Mutating a minibinder against a Bacteroidota acyl-CoA thioesterase

The target is an acyl-CoA thioesterase from Bacteroidota: MKSASDIFRHKSKIEIRFADIDAFNHVNNARYLTYFEQARIEYFNEIIGWNYDWSKQGIILARAEIDFIVPVNLNDEVYVHTRCSRLGKKSFDLEYKMTRKDANSEITVCSGKTVMVAFDYEMQKSIEIPDDWKKIIRSHEGMQD

The starting design is a 93-residue minibinder: SHLPTPAESFAIHERAIELASELARRKFGSGYGVTITIPLTPEDAEDDDPELYIERRPLPERGRPFDPSGTYTTSTDPELRAIRERIIAEFAQ

The two are predicted to dock like this:
């Protein structure tokens, strides 16, 4: 199921660290997945809440797509916008838009998508997405169904 | 179970992005995408092995998005196959 709109309703500020920078003075491309993970954690904390018990059920990364558009430097002020773009039976898609702030504008420097699969740690198996997760995500993203 | 843990899955994706994006930078310069898919279980995956591909990304609406010569996959590119084999070997136990 896709969102009714392409609007991003969640924005995370990303702290670029000196250790993230490669020999070409650019953020190492592998680091972007970590920035998306940080944004994903903040997204879920705001919509589901920190008191949710993640010890029994969680999510596992099944697929990652990343478009590297403009290299990012240590001094760049960057944000990651996050939304759920598809909510399936066992999996859901999160989309990410990373922006750099330039004076009075933001330009897109990187975009991506992760496919996350609901997972039960005791069973060590993928599971259907819990109904309470689906309800909360649909409400936040304005999804039907 | 043969599934990677969540931490292993993240690390595999991170490593795959690192290696595949280095190749993509060499082939395309800038404006490229990397896709990595890792099977979770045989029942949940279409393929048992990680699938990698790199692709020149067009600019929105100005650049035509499709360029068949600008897409390289593990089935069509020996350098990507070598990367996949390296990743499998690094994470095999």

The site combines an exposed strand edge, around target residues 60 to 68, with a neighboring helix bearing Asn29, Arg31, Leu33 and Glu37. The binder's first strand pairs with that edge, and its first helix lies alongside. All structures and binding effects here are model predictions, so experiments might show something different. Each step starts from the best design so far, the template, and mutations are dropped unless I say they are kept.

Step 1 changes binder serine 9 to arginine and valine 34 to leucine. The serine touches target Ile60 and hydrogen-bonds to the Leu61 backbone, while the valine pairs with target Ile66. The combination is predicted to be tolerated. Arginine loses the hydrogen bond, whereas leucine keeps the pairing and reaches target Phe68, so loss and gain may cancel.

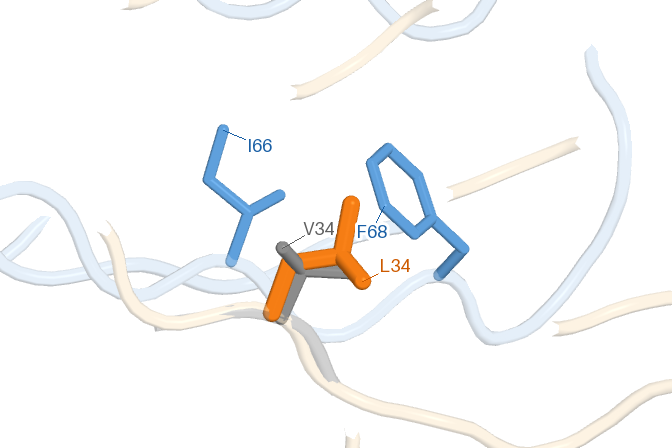
Valine 34 to leucine near target Ile66 and Phe68, with the old side chain gray, the new one orange and target residues blue. The close-ups each come from a single predicted structure, whose polar contacts are dashed; some don't hold up in repeat predictions, and the text doesn't count them.

Step 2 mutates binder phenylalanine 10, which rests against target Leu33 and Glu37, to isoleucine. Computed binding holds steady. Isoleucine trades Leu33 for target Leu61, suggesting that this patch needs hydrophobic cover but not necessarily a ring.

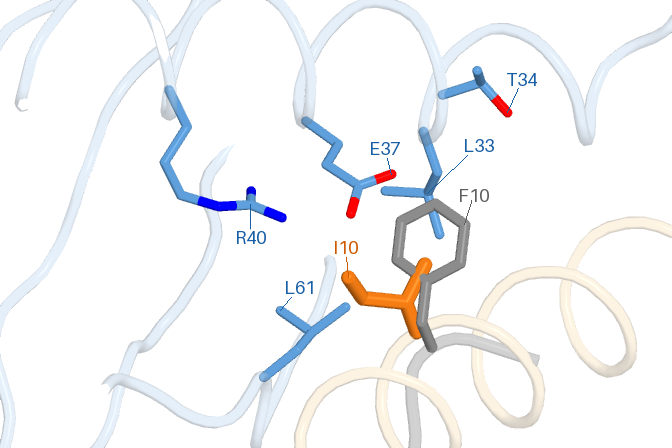
Phenylalanine 10 to isoleucine, with target Leu33, Glu37 and Leu61.

Step 3 takes the same phenylalanine 10 to tyrosine, along with glycine 33 to alanine, where the glycine only grazes target Ile66 and Asp67. The predicted effect is neutral. Tyrosine keeps the ring's contacts and hydrogen-bonds to target Thr34, and alanine meets Asp67. The new bond may only repay the cost of taking a hydroxyl out of water.

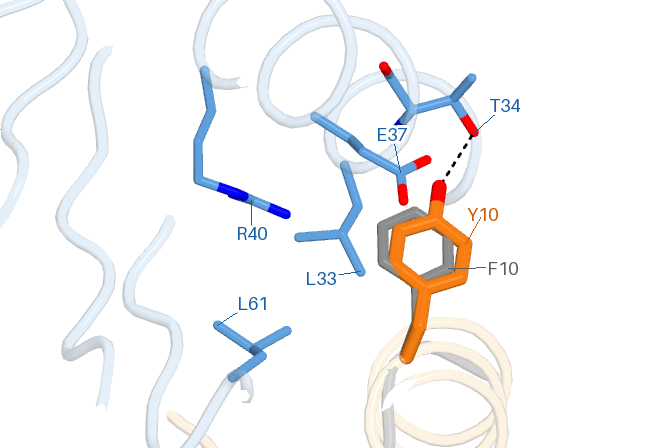
Phenylalanine 10 to tyrosine, with target Leu33, Thr34 and Glu37.

In step 4, binder serine 1 goes to alanine and proline 4 to glycine. The serine has no lasting target contact, and the proline just brushes target Ile60. Both are predicted to be tolerated together. Neither replacement gains a partner, as fits a peripheral tail.

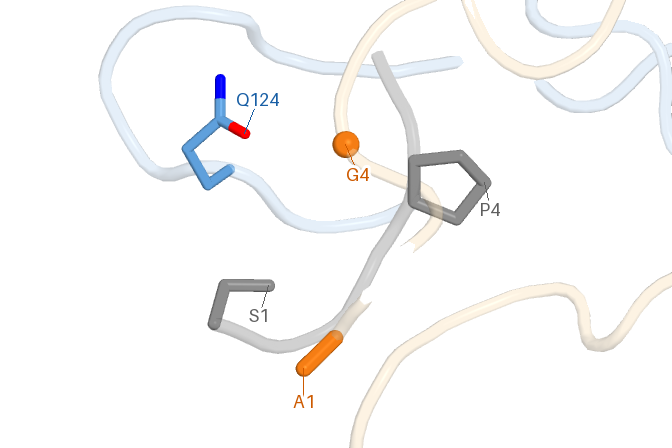
Proline 4 to glycine and serine 1 to alanine, with target Gln124.

Step 5 changes binder arginine 57, salt-bridged to target Asp67, to serine, and glutamate 79, off the interface, to aspartate. Computed binding barely moves. The bridge disappears without replacement, so it probably contributes little, as is common for ion pairs exposed to water.

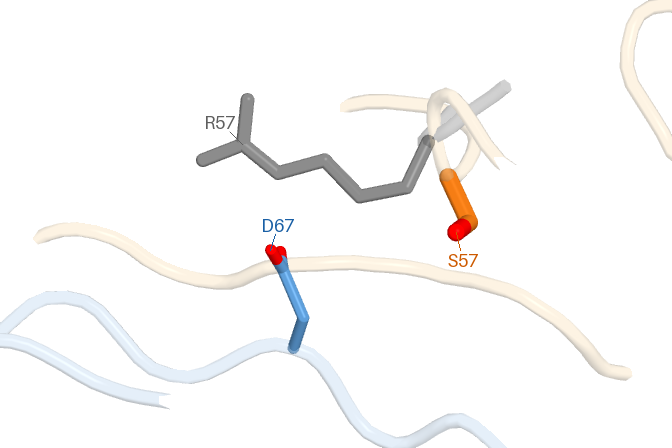
Arginine 57 to serine, with target Asp67.

Step 6 combines isoleucine 17 to valine with aspartate 44 to isoleucine. Binder Ile17 sits among target Leu33, Ile66 and Phe68, while Asp44 forms a salt bridge to target Lys90 and a hydrogen bond to Ser126. The pair is predicted to be tolerated. Val17 gives up Phe68 but touches target Asn29 and Ala30, and Ile44 finds Ala62. New packing may offset the lost polar bonds.

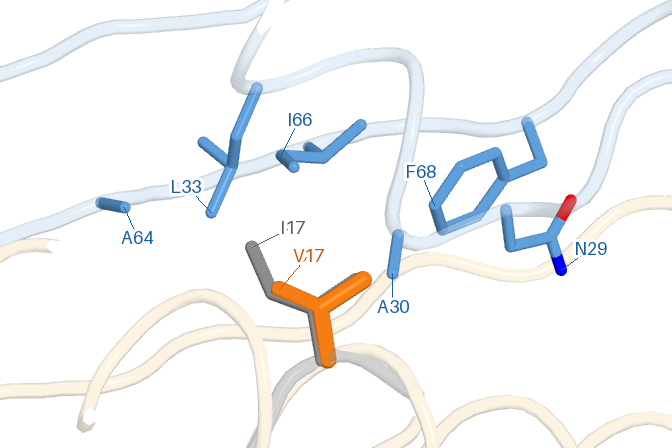
Isoleucine 17 to valine, with target Asn29, Ala30, Leu33, Ile66 and Phe68.

Step 7 is binder tyrosine 32 to phenylalanine. The tyrosine hydrogen-bonds to target Asn29 and meets Phe68 through both packing and backbone pairing. Predicted binding stays level. Only the Asn29 bond is lost, so the hydroxyl looks dispensable.

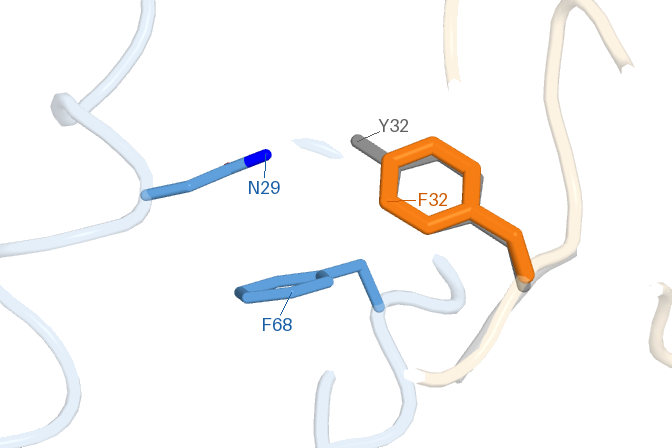
Tyrosine 32 to phenylalanine, with target Asn29 and Phe68.

Step 8 repeats tyrosine 32 to phenylalanine and adds leucine 40 to phenylalanine, at a binder position touching target Ile60, Ala62 and Val117. This is also predicted to be tolerated. Phe32 behaves as before, while Phe40 contacts target Ile60 and Phe119, apparently exchanging one hydrophobic fit for a comparable one.

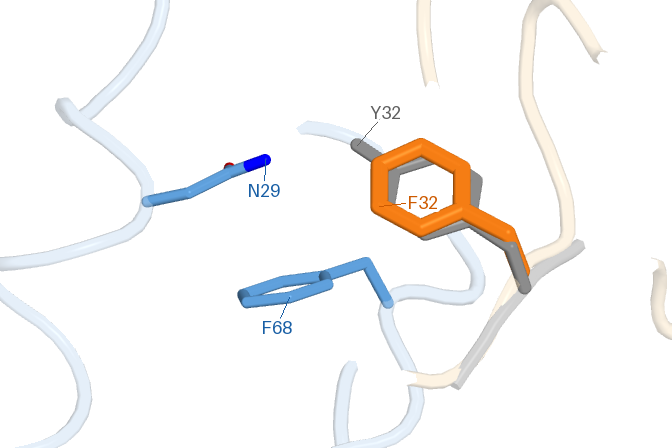
Tyrosine 32 to phenylalanine in the double mutant, with target Asn29 and Phe68.

Step 9 turns binder serine 9, the partner of target Ile60 and the Leu61 backbone, into glutamine. Computed binding is essentially unchanged. Glutamine only skims those residues, which suggests, as step 1 did, that the serine's hydrogen bond is optional.

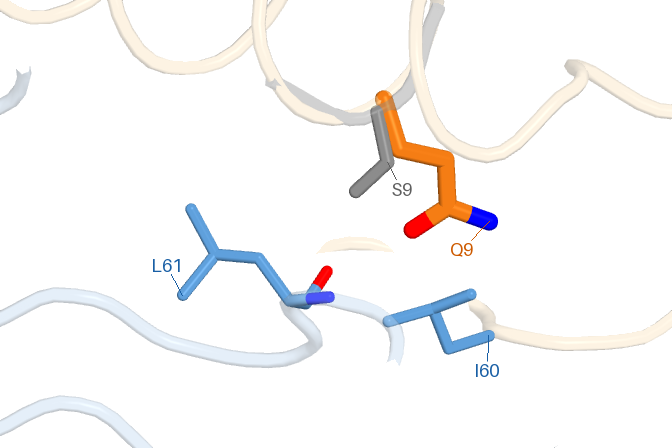
Serine 9 to glutamine, with target Ile60 and Leu61.

Step 10 mutates proline 39 to serine in the binder's first strand, where the proline makes no consistent target contact. This is predicted to improve binding, and the mutant becomes the template.

Ser39 touches target Arg63, but the larger change is in strand pairing. Binder residues 32, 34 and 36 leave their old backbone partners, and Gly33 and Val34 now pair with target Phe68, a slide of about two residues. Binder Gly31 and His13 also gain hydrogen bonds, to target Asn29 and the Ala62 backbone respectively. Proline lacks an amide hydrogen and restricts the backbone, so removing it plausibly lets the strand settle into a better register.

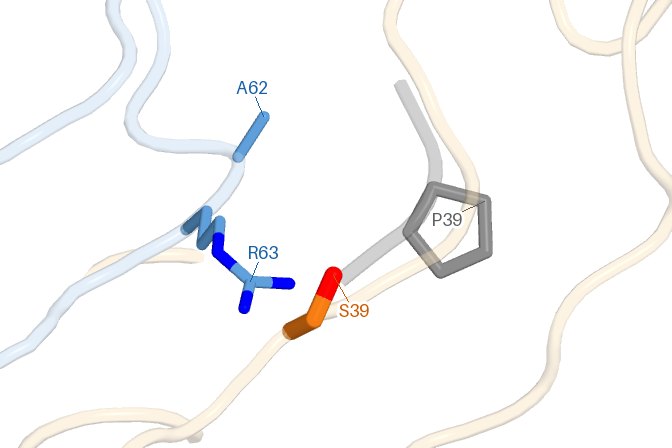
Proline 39 to serine, with the old binder laid onto the new pose beside target Ala62 and Arg63.

Step 11 changes binder valine 34, now paired with and leaning on target Phe68, to phenylalanine, and leucine 59, which grazes target Ile69, to tryptophan. The complex is predicted to be about as stable as before. Phe34 preserves the valine's contacts and Trp59 lies against Ile69, but binder Tyr32 and His13 lose hydrogen bonds, perhaps offsetting any gain.

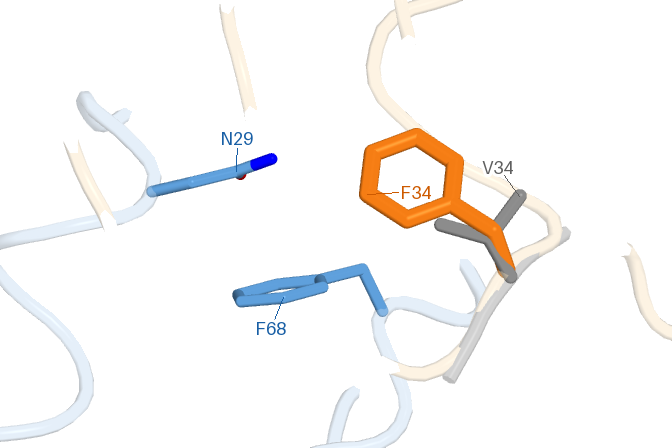
Valine 34 to phenylalanine, with target Asn29 and Phe68.

Step 12 is binder glycine 33 to serine, at a residue whose backbone bonds to target Phe68. Computed binding goes down. Serine loses that pairing and hardly reaches Phe68 or Ile69, and binder Gly31 releases target Asn29. Alanine was accepted here in step 3, but before the strand moved. The new register may need glycine's small size or flexibility.

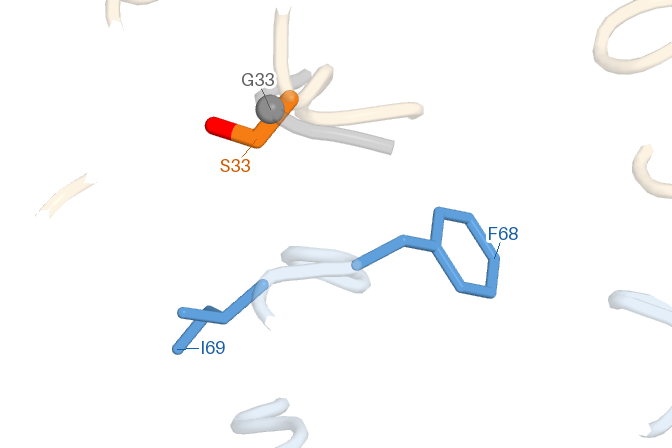
Glycine 33 to serine, with target Phe68 and Ile69.

Step 13 pairs glutamate 43 to valine with leucine 59 to arginine. The binder's glutamate hydrogen-bonds to target Ser91 and touches Val117, while the leucine skims target Ile69. These mutations are predicted to be tolerated. Val43 nestles against target Ile60, Ala62 and Val117, and Arg59 finds no partner. Nonpolar contact seems able to stand in for the polar one.

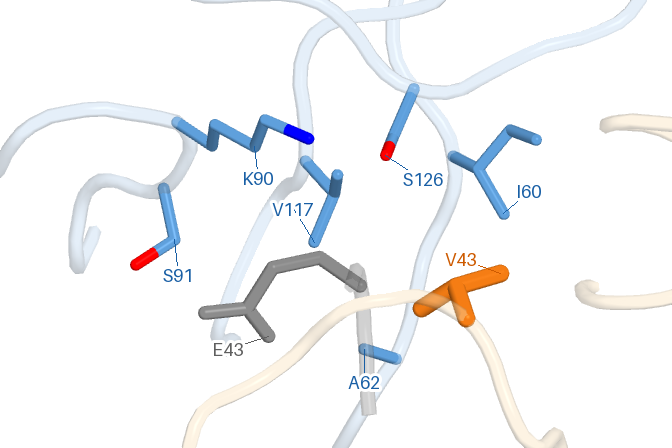
Glutamate 43 to valine, with target Ile60, Ala62, Ser91 and Val117.

In step 14, binder arginine 25, which lies against target Phe24, becomes asparagine, and arginine 57, no longer in steady contact, becomes leucine. There is no clear change in predicted binding. Neither new residue engages the target, so the Phe24 contact appears expendable.

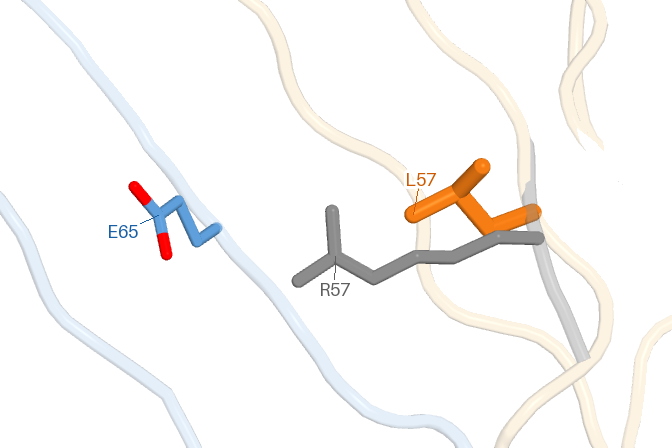
Arginine 57 to leucine, with target Glu65.

Step 15 changes serine 21 to threonine and glutamate 51 to tyrosine. The binder's serine touches and hydrogen-bonds to target Asn29, and the glutamate has no stable partner on the target. The pair is predicted to be advantageous, and both mutations enter the template.

Thr21 keeps the Asn29 interactions, Tyr51 stays off the target, and a few contacts elsewhere disappear, so the contacts don't explain the gain. Threonine's methyl could fill space, or tyrosine could steady its loop, but neither is tested alone.

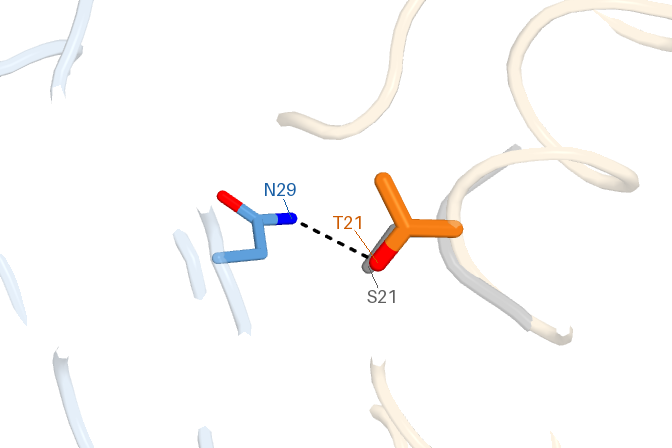
Serine 21 to threonine, with target Asn29.

Step 16 mutates binder glycine 31, whose backbone bonds to target Asn29, to isoleucine, and serine 39, against target Arg63, to tryptophan. Together they are predicted to destabilize the complex. Trp39 still touches Arg63, and Ile31 contacts Asn29 and Phe68 but loses the backbone bond. Binder Tyr32 also loses its bonds to target Val27 and Asn29. A branched residue may distort this loop, though the tryptophan could share the blame.

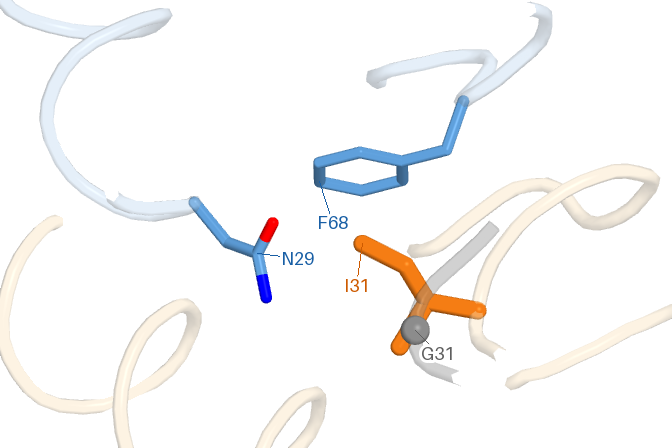
Glycine 31 to isoleucine, with target Asn29 and Phe68.

Step 17 tries binder tyrosine 32 to phenylalanine in the current register, where tyrosine hydrogen-bonds to target Asn29 and the Val27 backbone and sits against Phe68, Val70 and Pro71. The mutation is predicted to be tolerated. The packing survives and the hydrogen bonds go, again suggesting that the hydroxyl adds little.

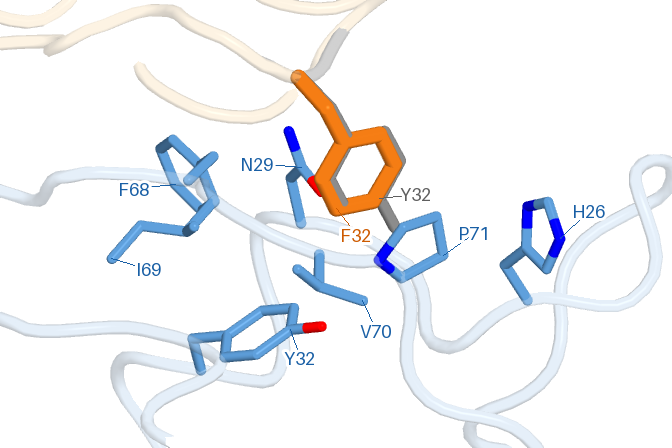
Binder tyrosine 32 to phenylalanine, with target Asn29, Phe68, Val70 and Pro71.

Step 18 takes binder proline 50, a loop residue with no steady target contact, to alanine. This is predicted to impair binding. Alanine makes no contact either, but binder Leu59 leaves target Asp67 and Ile69, while new contacts appear, including one from binder Tyr51 to target Arg63. The effect looks indirect, perhaps because proline holds the loop in shape.

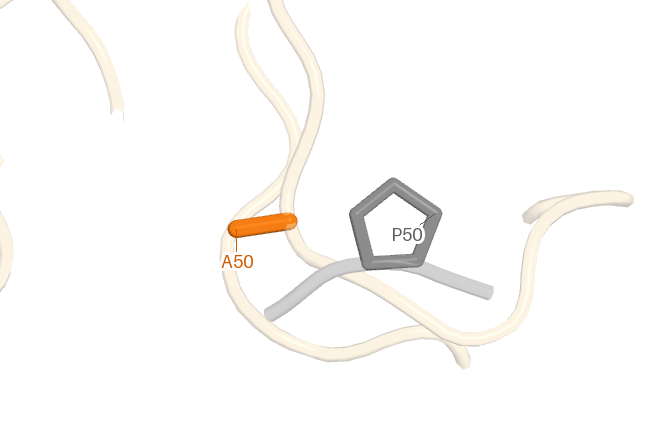
Proline 50 to alanine, with the old binder laid onto the new pose and no target residue close enough to draw.

Step 19 changes binder leucine 3, against target Ile60 and Phe119, to alanine, and tyrosine 32, with its hydrogen bonds and packing around target Asn29 and Phe68, to glutamate. Computed binding stays about the same. Ala3 loses contact and Glu32 retains only target Pro71. The contacts don't explain this tolerance, but even the ring at 32 seems optional.

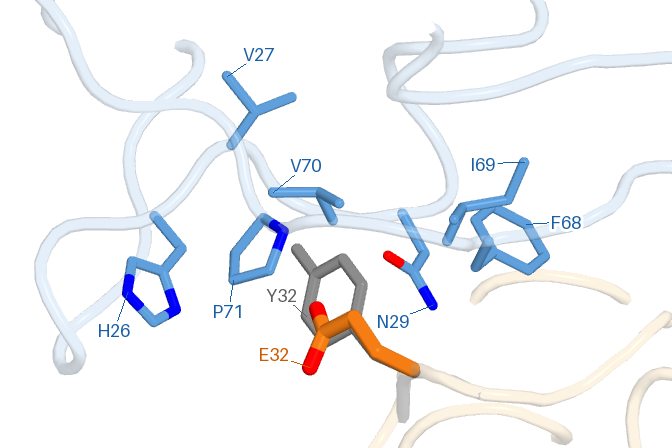
Binder tyrosine 32 to glutamate, with target Asn29, Phe68, Val70 and Pro71.

The best design is the template from step 15, carrying proline 39 to serine, serine 21 to threonine and glutamate 51 to tyrosine. Its interface is confidently modelled, and its predicted binding is far better than the start's: SHLPTPAESFAIHERAIELATELARRKFGSGYGVTITISLTPEDAEDDDPYLYIERRPLPERGRPFDPSGTYTTSTDPELRAIRERIIAEFAQ

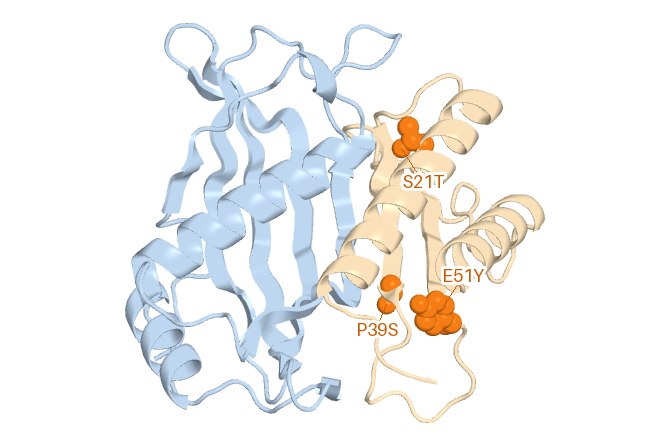
The final complex, with the target pale blue, the binder pale orange and side chains that differ from the start as orange spheres.

For this target, the predictions favor continuous strand pairing, with binder Gly33 and Val34 bonded to target Phe68, Ile36 to Ile66, Ile38 to Ala64 and Leu40 to Ala62. That arrangement goes with serine instead of proline at 39, glycine at 33 and probably glycine at 31.

On the binder's helix, they favor hydrophobic side chains at 10 and 17 over target Leu33, and threonine at 21 beside target Asn29, kept together with Tyr51. Binder Pro6 against target Ile60, Phe119 and Tyr121, His13 against Leu61 and Ala62, and Glu14 salt-bridged to Arg31 also form the modelled interface, though none is tested. Binder positions 9, 32, 57 and 59 look permissive, and extra bulk or hydrogen bonds at the rim bring no clear predicted gain. The things to avoid are proline within the pairing strand, serine at 33, bulky residues at 31 and 39 together, and replacing Pro50 just because it doesn't touch the target.